The target is a Mov34/MPN/PAD-1 family protein from Ruminococcus gnavus: MRSTTVVFDTIKVNIDEKVIAEFKKYEQSVGRCEQGGILLGKYNPTDREYVITDITIPGSNDKQGPFFFVRDRIDAQEQINEYWNESDGIINYLGEWHTHPQEYPIPSHVDNALIRQVIDDGSVIWPEMLMIIVGIKNTITLIVTEKSVENRKQYKKEMKY

The starting design is a 63-residue minibinder: MLTLKEIEEAAKKIKRGIKKNGSKSRKDAKDIFLFNIKNYYYWNVGKKPTDKLLKKLLKLVFG

The predicted pose of the binder on its target:
Amino acid sequence: MRSTTVVFDTIKVNIDEKVIAEFKKYEQSVGRCEQGGILLGKYNPTDREYVITDITIPGSNDKQGPFFFVRDRIDAQEQINEYWNESDGIINYLGEWHTHPQEYPIPSHVDNALIRQVIDDGSVIWPEMLMIIVGIKNTITLIVTEKSVENRKQYKKEMKY
Amino acid sequence: MLTLKEIEEAAKKIKRGIKKNGSKSRKDAKDIFLFNIKNYYYWNVGKKPTDKLLKKLLKLVFG
Repeated sequence: MRSTTVVFDTIKVNIDEKVIAEFKKYEQSVGRCEQGGILLGKYNPTDREYVITDITIPGSNDKQGPFFFVRDRIDAQEQINEYWNESDGIINYLGEWHTHPQEYPIPSHVDNALIRQVIDDGSVIWPEMLMIIVGIKNTITLIVTEKSVENRKQYKKEMKY
Repeated sequence: MLTLKEIEEAAKKIKRGIKKNGSKSRKDAKDIFLFNIKNYYYWNVGKKPTDKLLKKLLKLVFG
């Protein structure tokens, strides 16, 4: 009850309630820039199940725009390593999140281009990339993009919490 | 710059983490291990580990 599980074909994504609680703090208000960070958690390849347990949050040095932590790879690496160390290596990078100032947000052309860029540069070593877009009025959109498919098959689920 | 010793210590750490977290079988544990060690290697080295290295690390922590 406290977490949300979404199933796309054979892919399962569980979102921990503490992650949902963090998203409530970052709803993009009018006149504010997009905020975002990294999705962190666990993946079980046998069950094809992702568990999003943590997110990174904007710091004082964050820049405007989506994927700003990905653009600063050194800072992202340090945060990922911290979670990795504290979890005995079980919590890792799963994807990215950011805000949109709309209810039931949809990925922009910029968002989809960035997803393709992350997948195409070969840095993603797992079969899917996850993205969460945090909207207004307690809505989110979970996006799962398959790495290995030519047209980048994409699953989307809109949720209200 | 990761040394082989550092990578091997990370592999041992991940196995301990899998044991604490639980797994359904030895195969399940190996699959979870491979996901996590590949992720660690990528974020600290910037490229995928070789299959040879992965086989070495699997033997190190699982026998």

The site combines a helical face of the target (Arg73, Gln77, Trp84), strand residues (Tyr43, Asn92, Tyr93) and loops carrying Asp47, Asp88, Ile125 and Trp126. Two binder helices lie against it. All structures and binding outcomes here come from a prediction model, and none from an experiment.

Each step alters the template, the best design so far. Substituted residues belong to the binder, and the partners they touch belong to the target.

## Step 1: positions 31 and 35

The second helix takes glutamate in place of Asp31 and tryptophan in place of Phe35. Asp31 touches Pro45 and hydrogen-bonds to Thr46, while Phe35 rests on Tyr43 and Trp126.

The variant is predicted to bind more tightly and becomes the template. Trp35 adds contacts with Pro45, Ile125 and Pro127, whereas Glu31 only grazes Pro45. Broader nonpolar coverage may outweigh lost hydrogen bonds, including the one to Thr46.

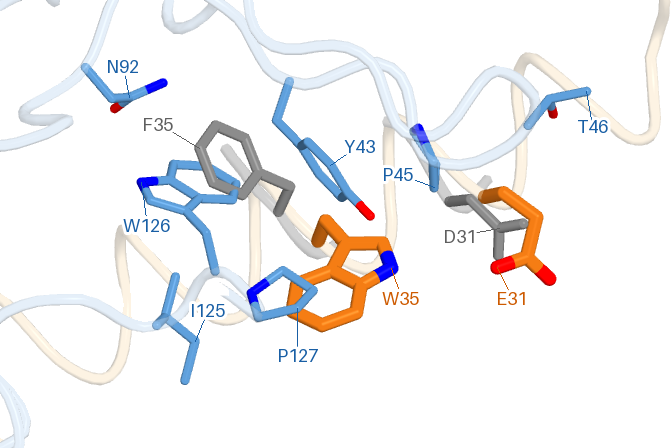
Trp35 and Glu31 near Tyr43, Pro45 and Trp126, with old side chains gray, new ones orange and target residues blue. Each close-up shows one of several predicted models, with close polar atoms joined by dashes; a bond that most other predictions lack is treated as absent in the text.

## Step 2: positions 14 and 20

The first helix receives lysine in place of Ile14, which lies against Trp84 and Gly89, and arginine in place of Lys20, which forms a salt bridge with Asp88.

A large predicted loss follows, and the template stays. The model finds no reliable binding arrangement, so one can only suspect that a charge suits the nonpolar contact at position 14 poorly.

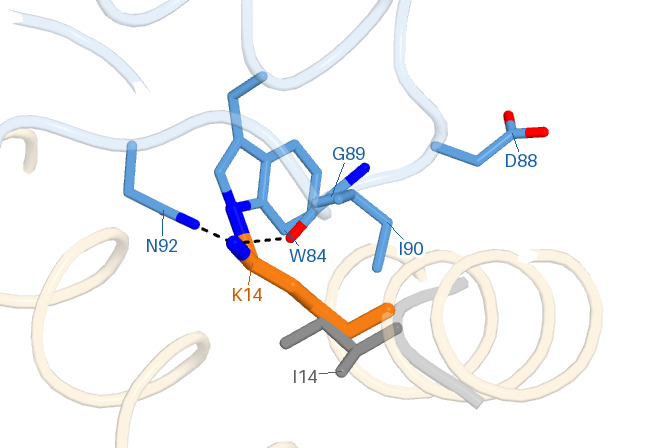
Lysine in place of Ile14, with the target's Trp84, Gly89 and Ile90.

## Step 3: positions 13 and 35

Here arginine goes in place of Lys13 and phenylalanine in place of Trp35. Lys13 leans on Trp84, hydrogen-bonds to the Asn85 backbone and pairs with Asp88's charge. Trp35 spans the patch from Tyr43 to Pro127.

This pair underperforms in silico and is dropped. Arg13 keeps lysine's contacts and gains a hydrogen bond to Asn85, but Phe35 reaches only Tyr43 and Trp126, making the smaller ring the likelier cause.

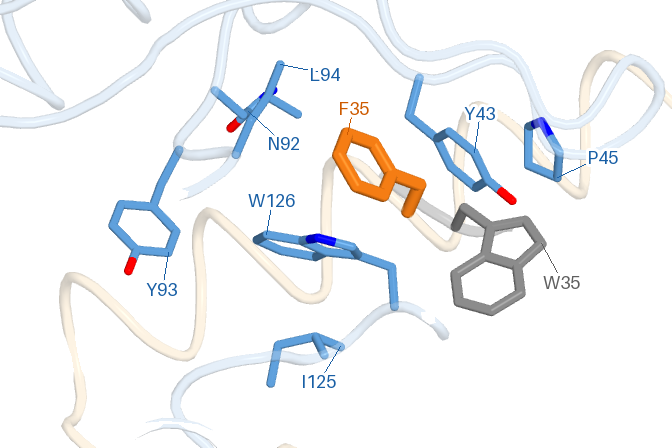
Phenylalanine in place of Trp35, with the target's Tyr43, Pro45 and Trp126.

## Step 4: positions 36 and 48

Aspartate in place of Asn36 alters a hydrogen-bond partner of Asn92. Methionine in place of Lys48 changes a loop residue resting on Ile125.

The substitutions are predicted to diminish binding sharply, and neither is kept. Both side chains barely reach the target, and the Asn92 bond disappears. Aspartate, unlike asparagine, cannot donate a side-chain hydrogen bond, which may matter here.

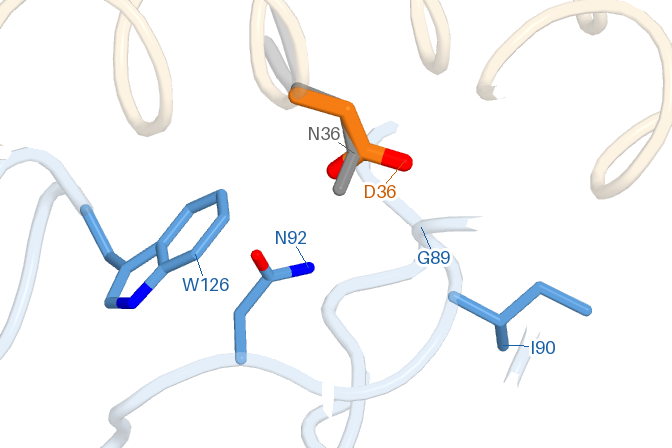
Aspartate in place of Asn36, with the target's Asn92 and Trp126.

## Step 5: positions 32 and 42

This step puts leucine in place of Ile32, which touches Pro45, and tryptophan in place of Tyr42, which touches Gly122.

By the model, the variant is less likely to bind, so the template stands. Leu32 adds a contact with the target's Asn44, and Trp42 stays at Gly122, hydrogen-bonding to its backbone. These contacts do not explain the loss.

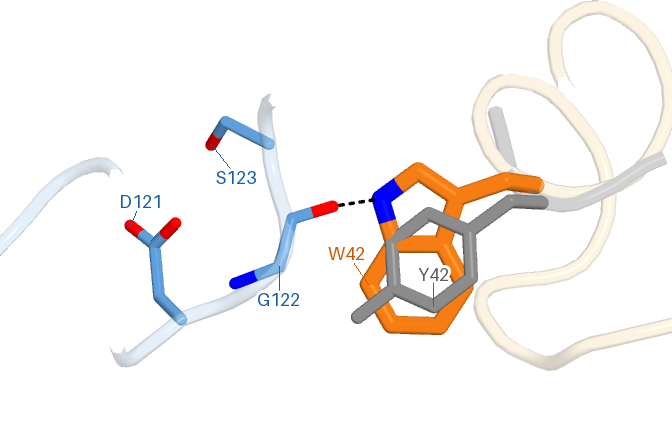
Tryptophan in place of Tyr42, with the target's Asp121, Gly122 and Ser123.

## Step 6: positions 13 and 31

The variant has tyrosine in place of Lys13, a partner of Trp84, Asn85 and Asp88, and valine in place of Glu31, which grazes Pro45.

It is predicted to bind far more weakly and is discarded. No dependable complex emerges. Tyrosine cannot form the salt bridge to Asp88, and valine favors helices less than glutamate does, so either could contribute.

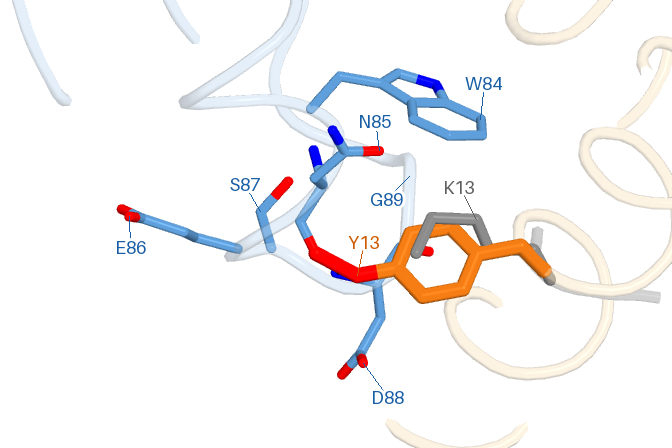
Tyrosine in place of Lys13, with the target's Trp84, Asn85 and Asp88.

## Step 7: positions 13 and 35

Glycine in place of Lys13 removes the side chain facing Trp84 and Asp88. Valine in place of Trp35 shrinks the one covering Tyr43 and Trp126.

The predicted loss is large, and the template is unchanged. The model cannot place this binder with confidence, plausibly because both helices give up an anchor.

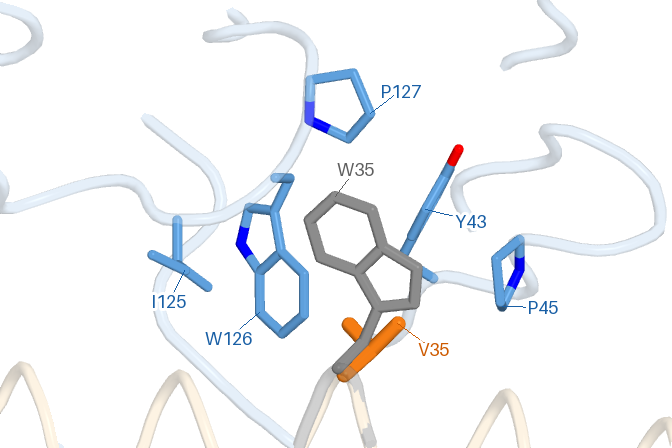
Valine in place of Trp35, with the target's Tyr43, Pro45 and Trp126.

## Step 8: positions 24 and 36

Next come leucine in place of Lys24, a loop residue salt-bridged to Asp47, and histidine in place of Asn36, which hydrogen-bonds to Asn92.

The design underperforms badly in silico and is set aside. Its placement is too uncertain to read contacts from, though leucine cannot keep the salt bridge and histidine may not mimic asparagine's bond.

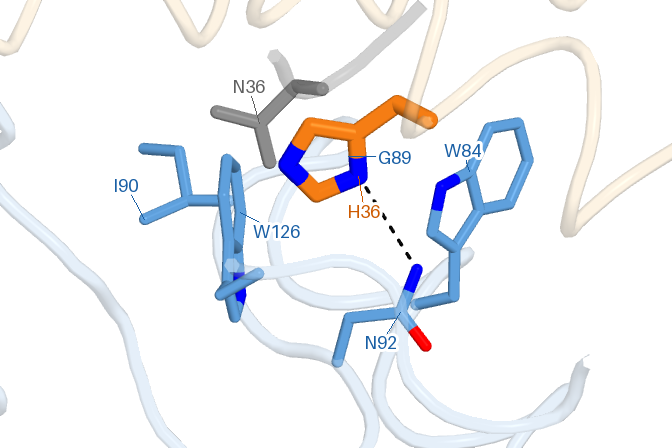
Histidine in place of Asn36, with the target's Ile90, Asn92 and Trp126.

## Step 9: positions 10 and 21

The first helix takes valine in place of Ala10, which sits against Trp84, and alanine in place of Asn21, which hydrogen-bonds to the target's Lys42.

Binding is predicted to weaken, so the template remains. Val10 still meets Trp84, while Ala21 only brushes Ile90. The missing hydrogen bond is a plausible cost.

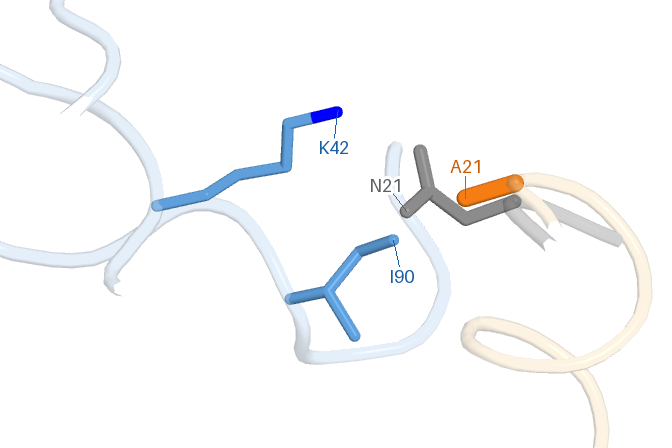
Alanine in place of Asn21, with the target's Lys42 and Ile90.

## Step 10: positions 35 and 38

This variant carries tyrosine in place of Trp35, on the patch around Tyr43 and Trp126, and glutamine in place of Lys38, which skims Ile125.

Predicted binding is about the same, and the template is retained. Tyr35 reaches all of tryptophan's partners, and Gln38 settles against Ile125. Tyrosine's extra length over phenylalanine may let it span this patch.

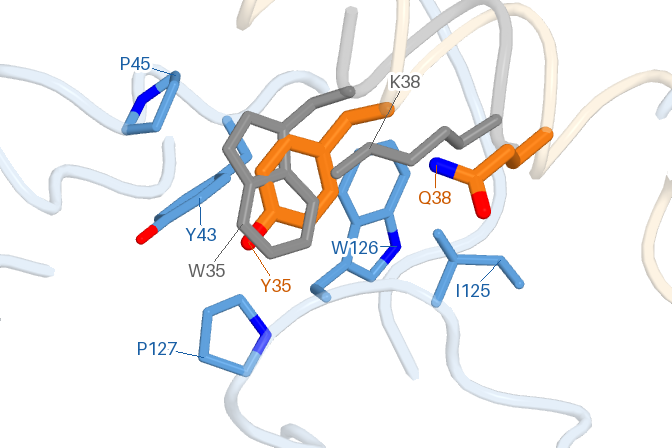
Tyr35 and Gln38, with the target's Tyr43, Ile125 and Trp126.

## Step 11: positions 31 and 36

Leucine in place of Glu31, which grazes Pro45, accompanies histidine in place of Asn36, the partner of Asn92.

The result is a predicted loss, and neither carries forward. Leu31 hardly reaches Pro45 and Thr46. His36 lies against Ile90 and Trp126 without bonding to Asn92, suggesting that packing is a poor trade for that hydrogen bond.

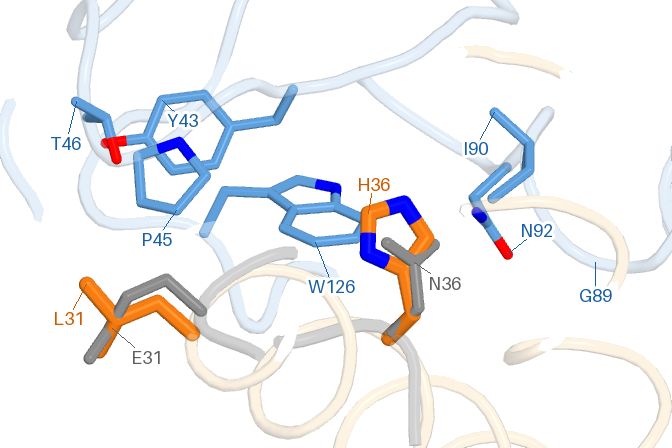
His36 and Leu31, with the target's Pro45, Ile90, Asn92 and Trp126.

## Step 12: positions 38 and 48

The substitutions are tyrosine in place of Lys38, which skims Ile125, and phenylalanine in place of Lys48, which rests on it.

The model rates this variant less likely to bind, and it is dropped. The rings merely repeat the lysines' contacts, which leaves the decline unexplained.

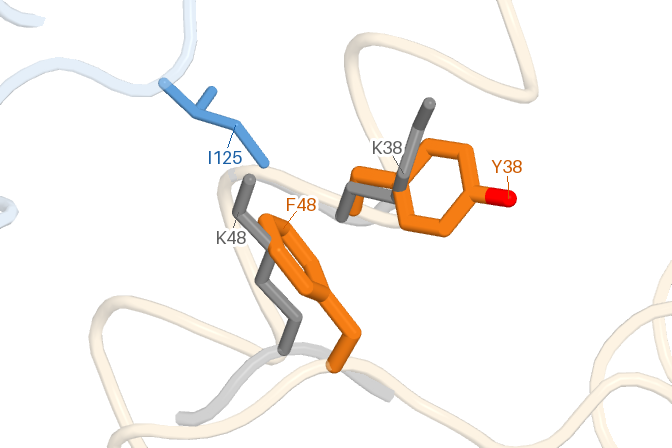
Phe48 and Tyr38, with the target's Ile125.

## Step 13: positions 14 and 42

Valine in place of Ile14, against Trp84 and Gly89, is paired with tryptophan in place of Tyr42, against Gly122.

The pair outperforms the template in silico and replaces it. Val14 keeps isoleucine's partners. Trp42 now lies against Phe69, Arg73, Ile125 and Trp126, and its backbone hydrogen-bonds to Arg73. The binder's Trp43 gains contacts with Ala76, Tyr93 and Trp126.

This aromatic cluster probably helps. Yet Trp42 sits differently in step 5, so its value seems to depend on the accompanying substitution.

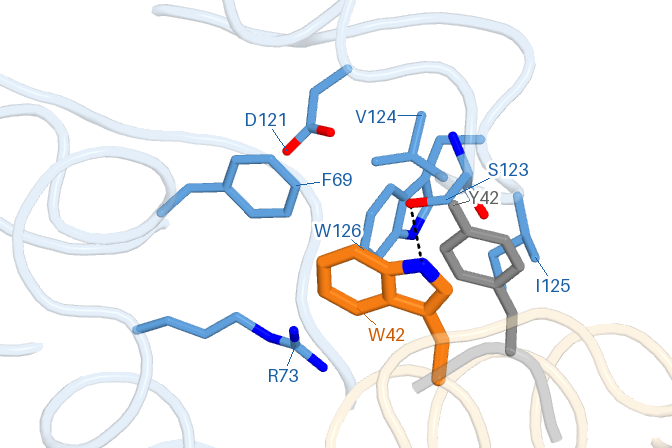
Tryptophan in place of Tyr42, with the target's Phe69, Arg73, Ile125 and Trp126.

## Step 14: positions 13 and 38

This step tries histidine in place of Lys13, which engages Trp84, Asn85 and Asp88, and isoleucine in place of Lys38, now resting on Ile125.

Much weaker binding is predicted, and the template holds. Ile38 keeps its partner, but His13 retains only a hydrogen bond to Asp88. Shorter and mostly uncharged, histidine apparently cannot cover lysine's roles.

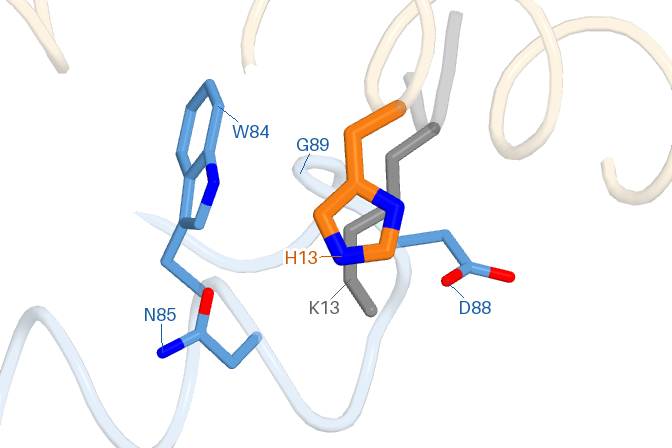
Histidine in place of Lys13, with the target's Trp84, Asn85 and Asp88.

## Step 15: positions 10 and 17

The first helix receives valine in place of Ala10, beside Trp84, and asparagine in place of Gly17, which brushes Asp88 and Ile90.

A large predicted loss rules the pair out. Val10 still touches Trp84, and Asn17 meets Asp88 and Ile90 while hydrogen-bonding to the Ser87 backbone. However, the binder's Lys13 loses Trp84 and Asn85, perhaps because added bulk shifts the helix.

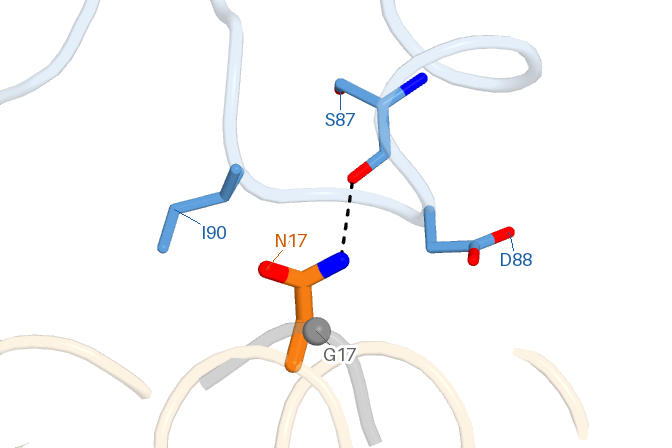
Asparagine in place of Gly17, with the target's Ser87, Asp88 and Ile90.

## Step 16: positions 17 and 28

Aspartate goes in place of Gly17, near Asp88 and Ile90, and asparagine in place of Asp28, which hydrogen-bonds to the target's Asn44 and Thr46.

The variant is far less likely to bind, by the model, and is not kept. No trustworthy arrangement appears. Asp17 could crowd the loop and repel Asp88, though Asn28 may share responsibility.

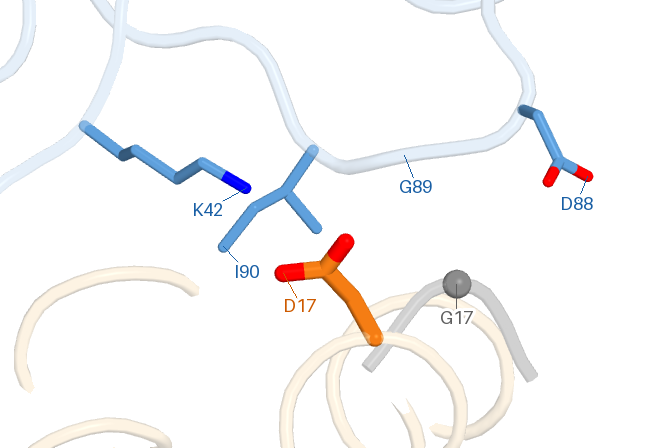
Aspartate in place of Gly17, with the target's Asp88, Gly89 and Ile90.

## Step 17: positions 38 and 40

The second helix takes arginine in place of Lys38, which rests on Ile125, and histidine in place of Tyr40, which rests on Trp84.

Together they are predicted to boost binding, and the variant becomes the template. Both keep the same partners, and the binder's Lys48 leaves Ile125. The contacts offer no clear reason for the gain.

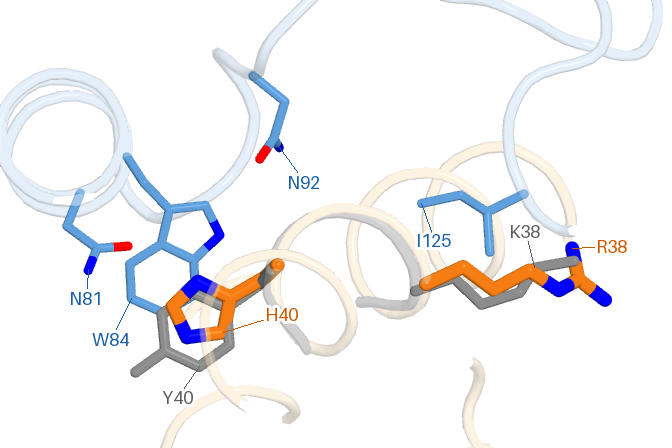
His40 and Arg38, with the target's Trp84 and Ile125.

## What the predictions favor

The best design carries Val14, Glu31, Trp35, Arg38, His40 and Trp42. It far outperforms the starting design in silico, with a confidently modelled interface.

Its sequence is: MLTLKEIEEAAKKVKRGIKKNGSKSRKDAKEIFLWNIRNHYWWNVGKKPTDKLLKKLLKLVFG

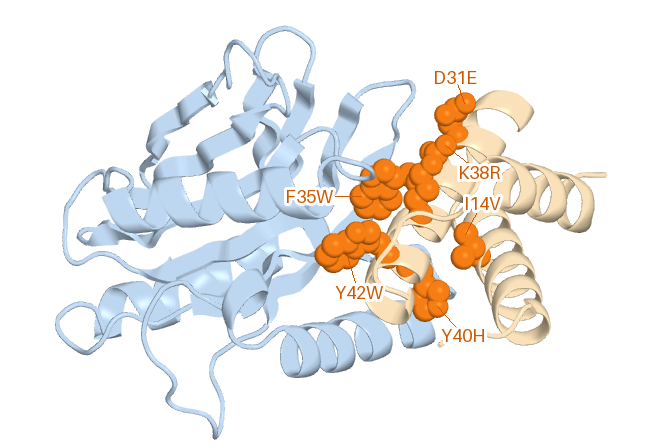
The final complex, with the target pale blue, the binder pale orange and side chains that differ from the start as orange spheres.

Because substitutions come in pairs, individual preferences remain inferences. The predictions favor large aromatics on the binder's second helix. Position 35 suits tryptophan, or perhaps tyrosine, over the target's Tyr43 and Pro45. The binder's Trp42, in the right context, joins its unchanged Trp43 against Phe69, Arg73 and Trp126. The target's Trp84 is covered by small nonpolar residues at binder positions 10 and 14 and a ring at 40.

Around these, the predictions favor keeping the binder's polar links: Lys13 and Lys20 to Asp88, Asn21 to Lys42, Lys24 to Asp47, and Asn36 to Asn92. They argue against replacing Lys13 or Asn36, putting a charge at 14, enlarging Gly17, or shrinking position 35 to phenylalanine or valine.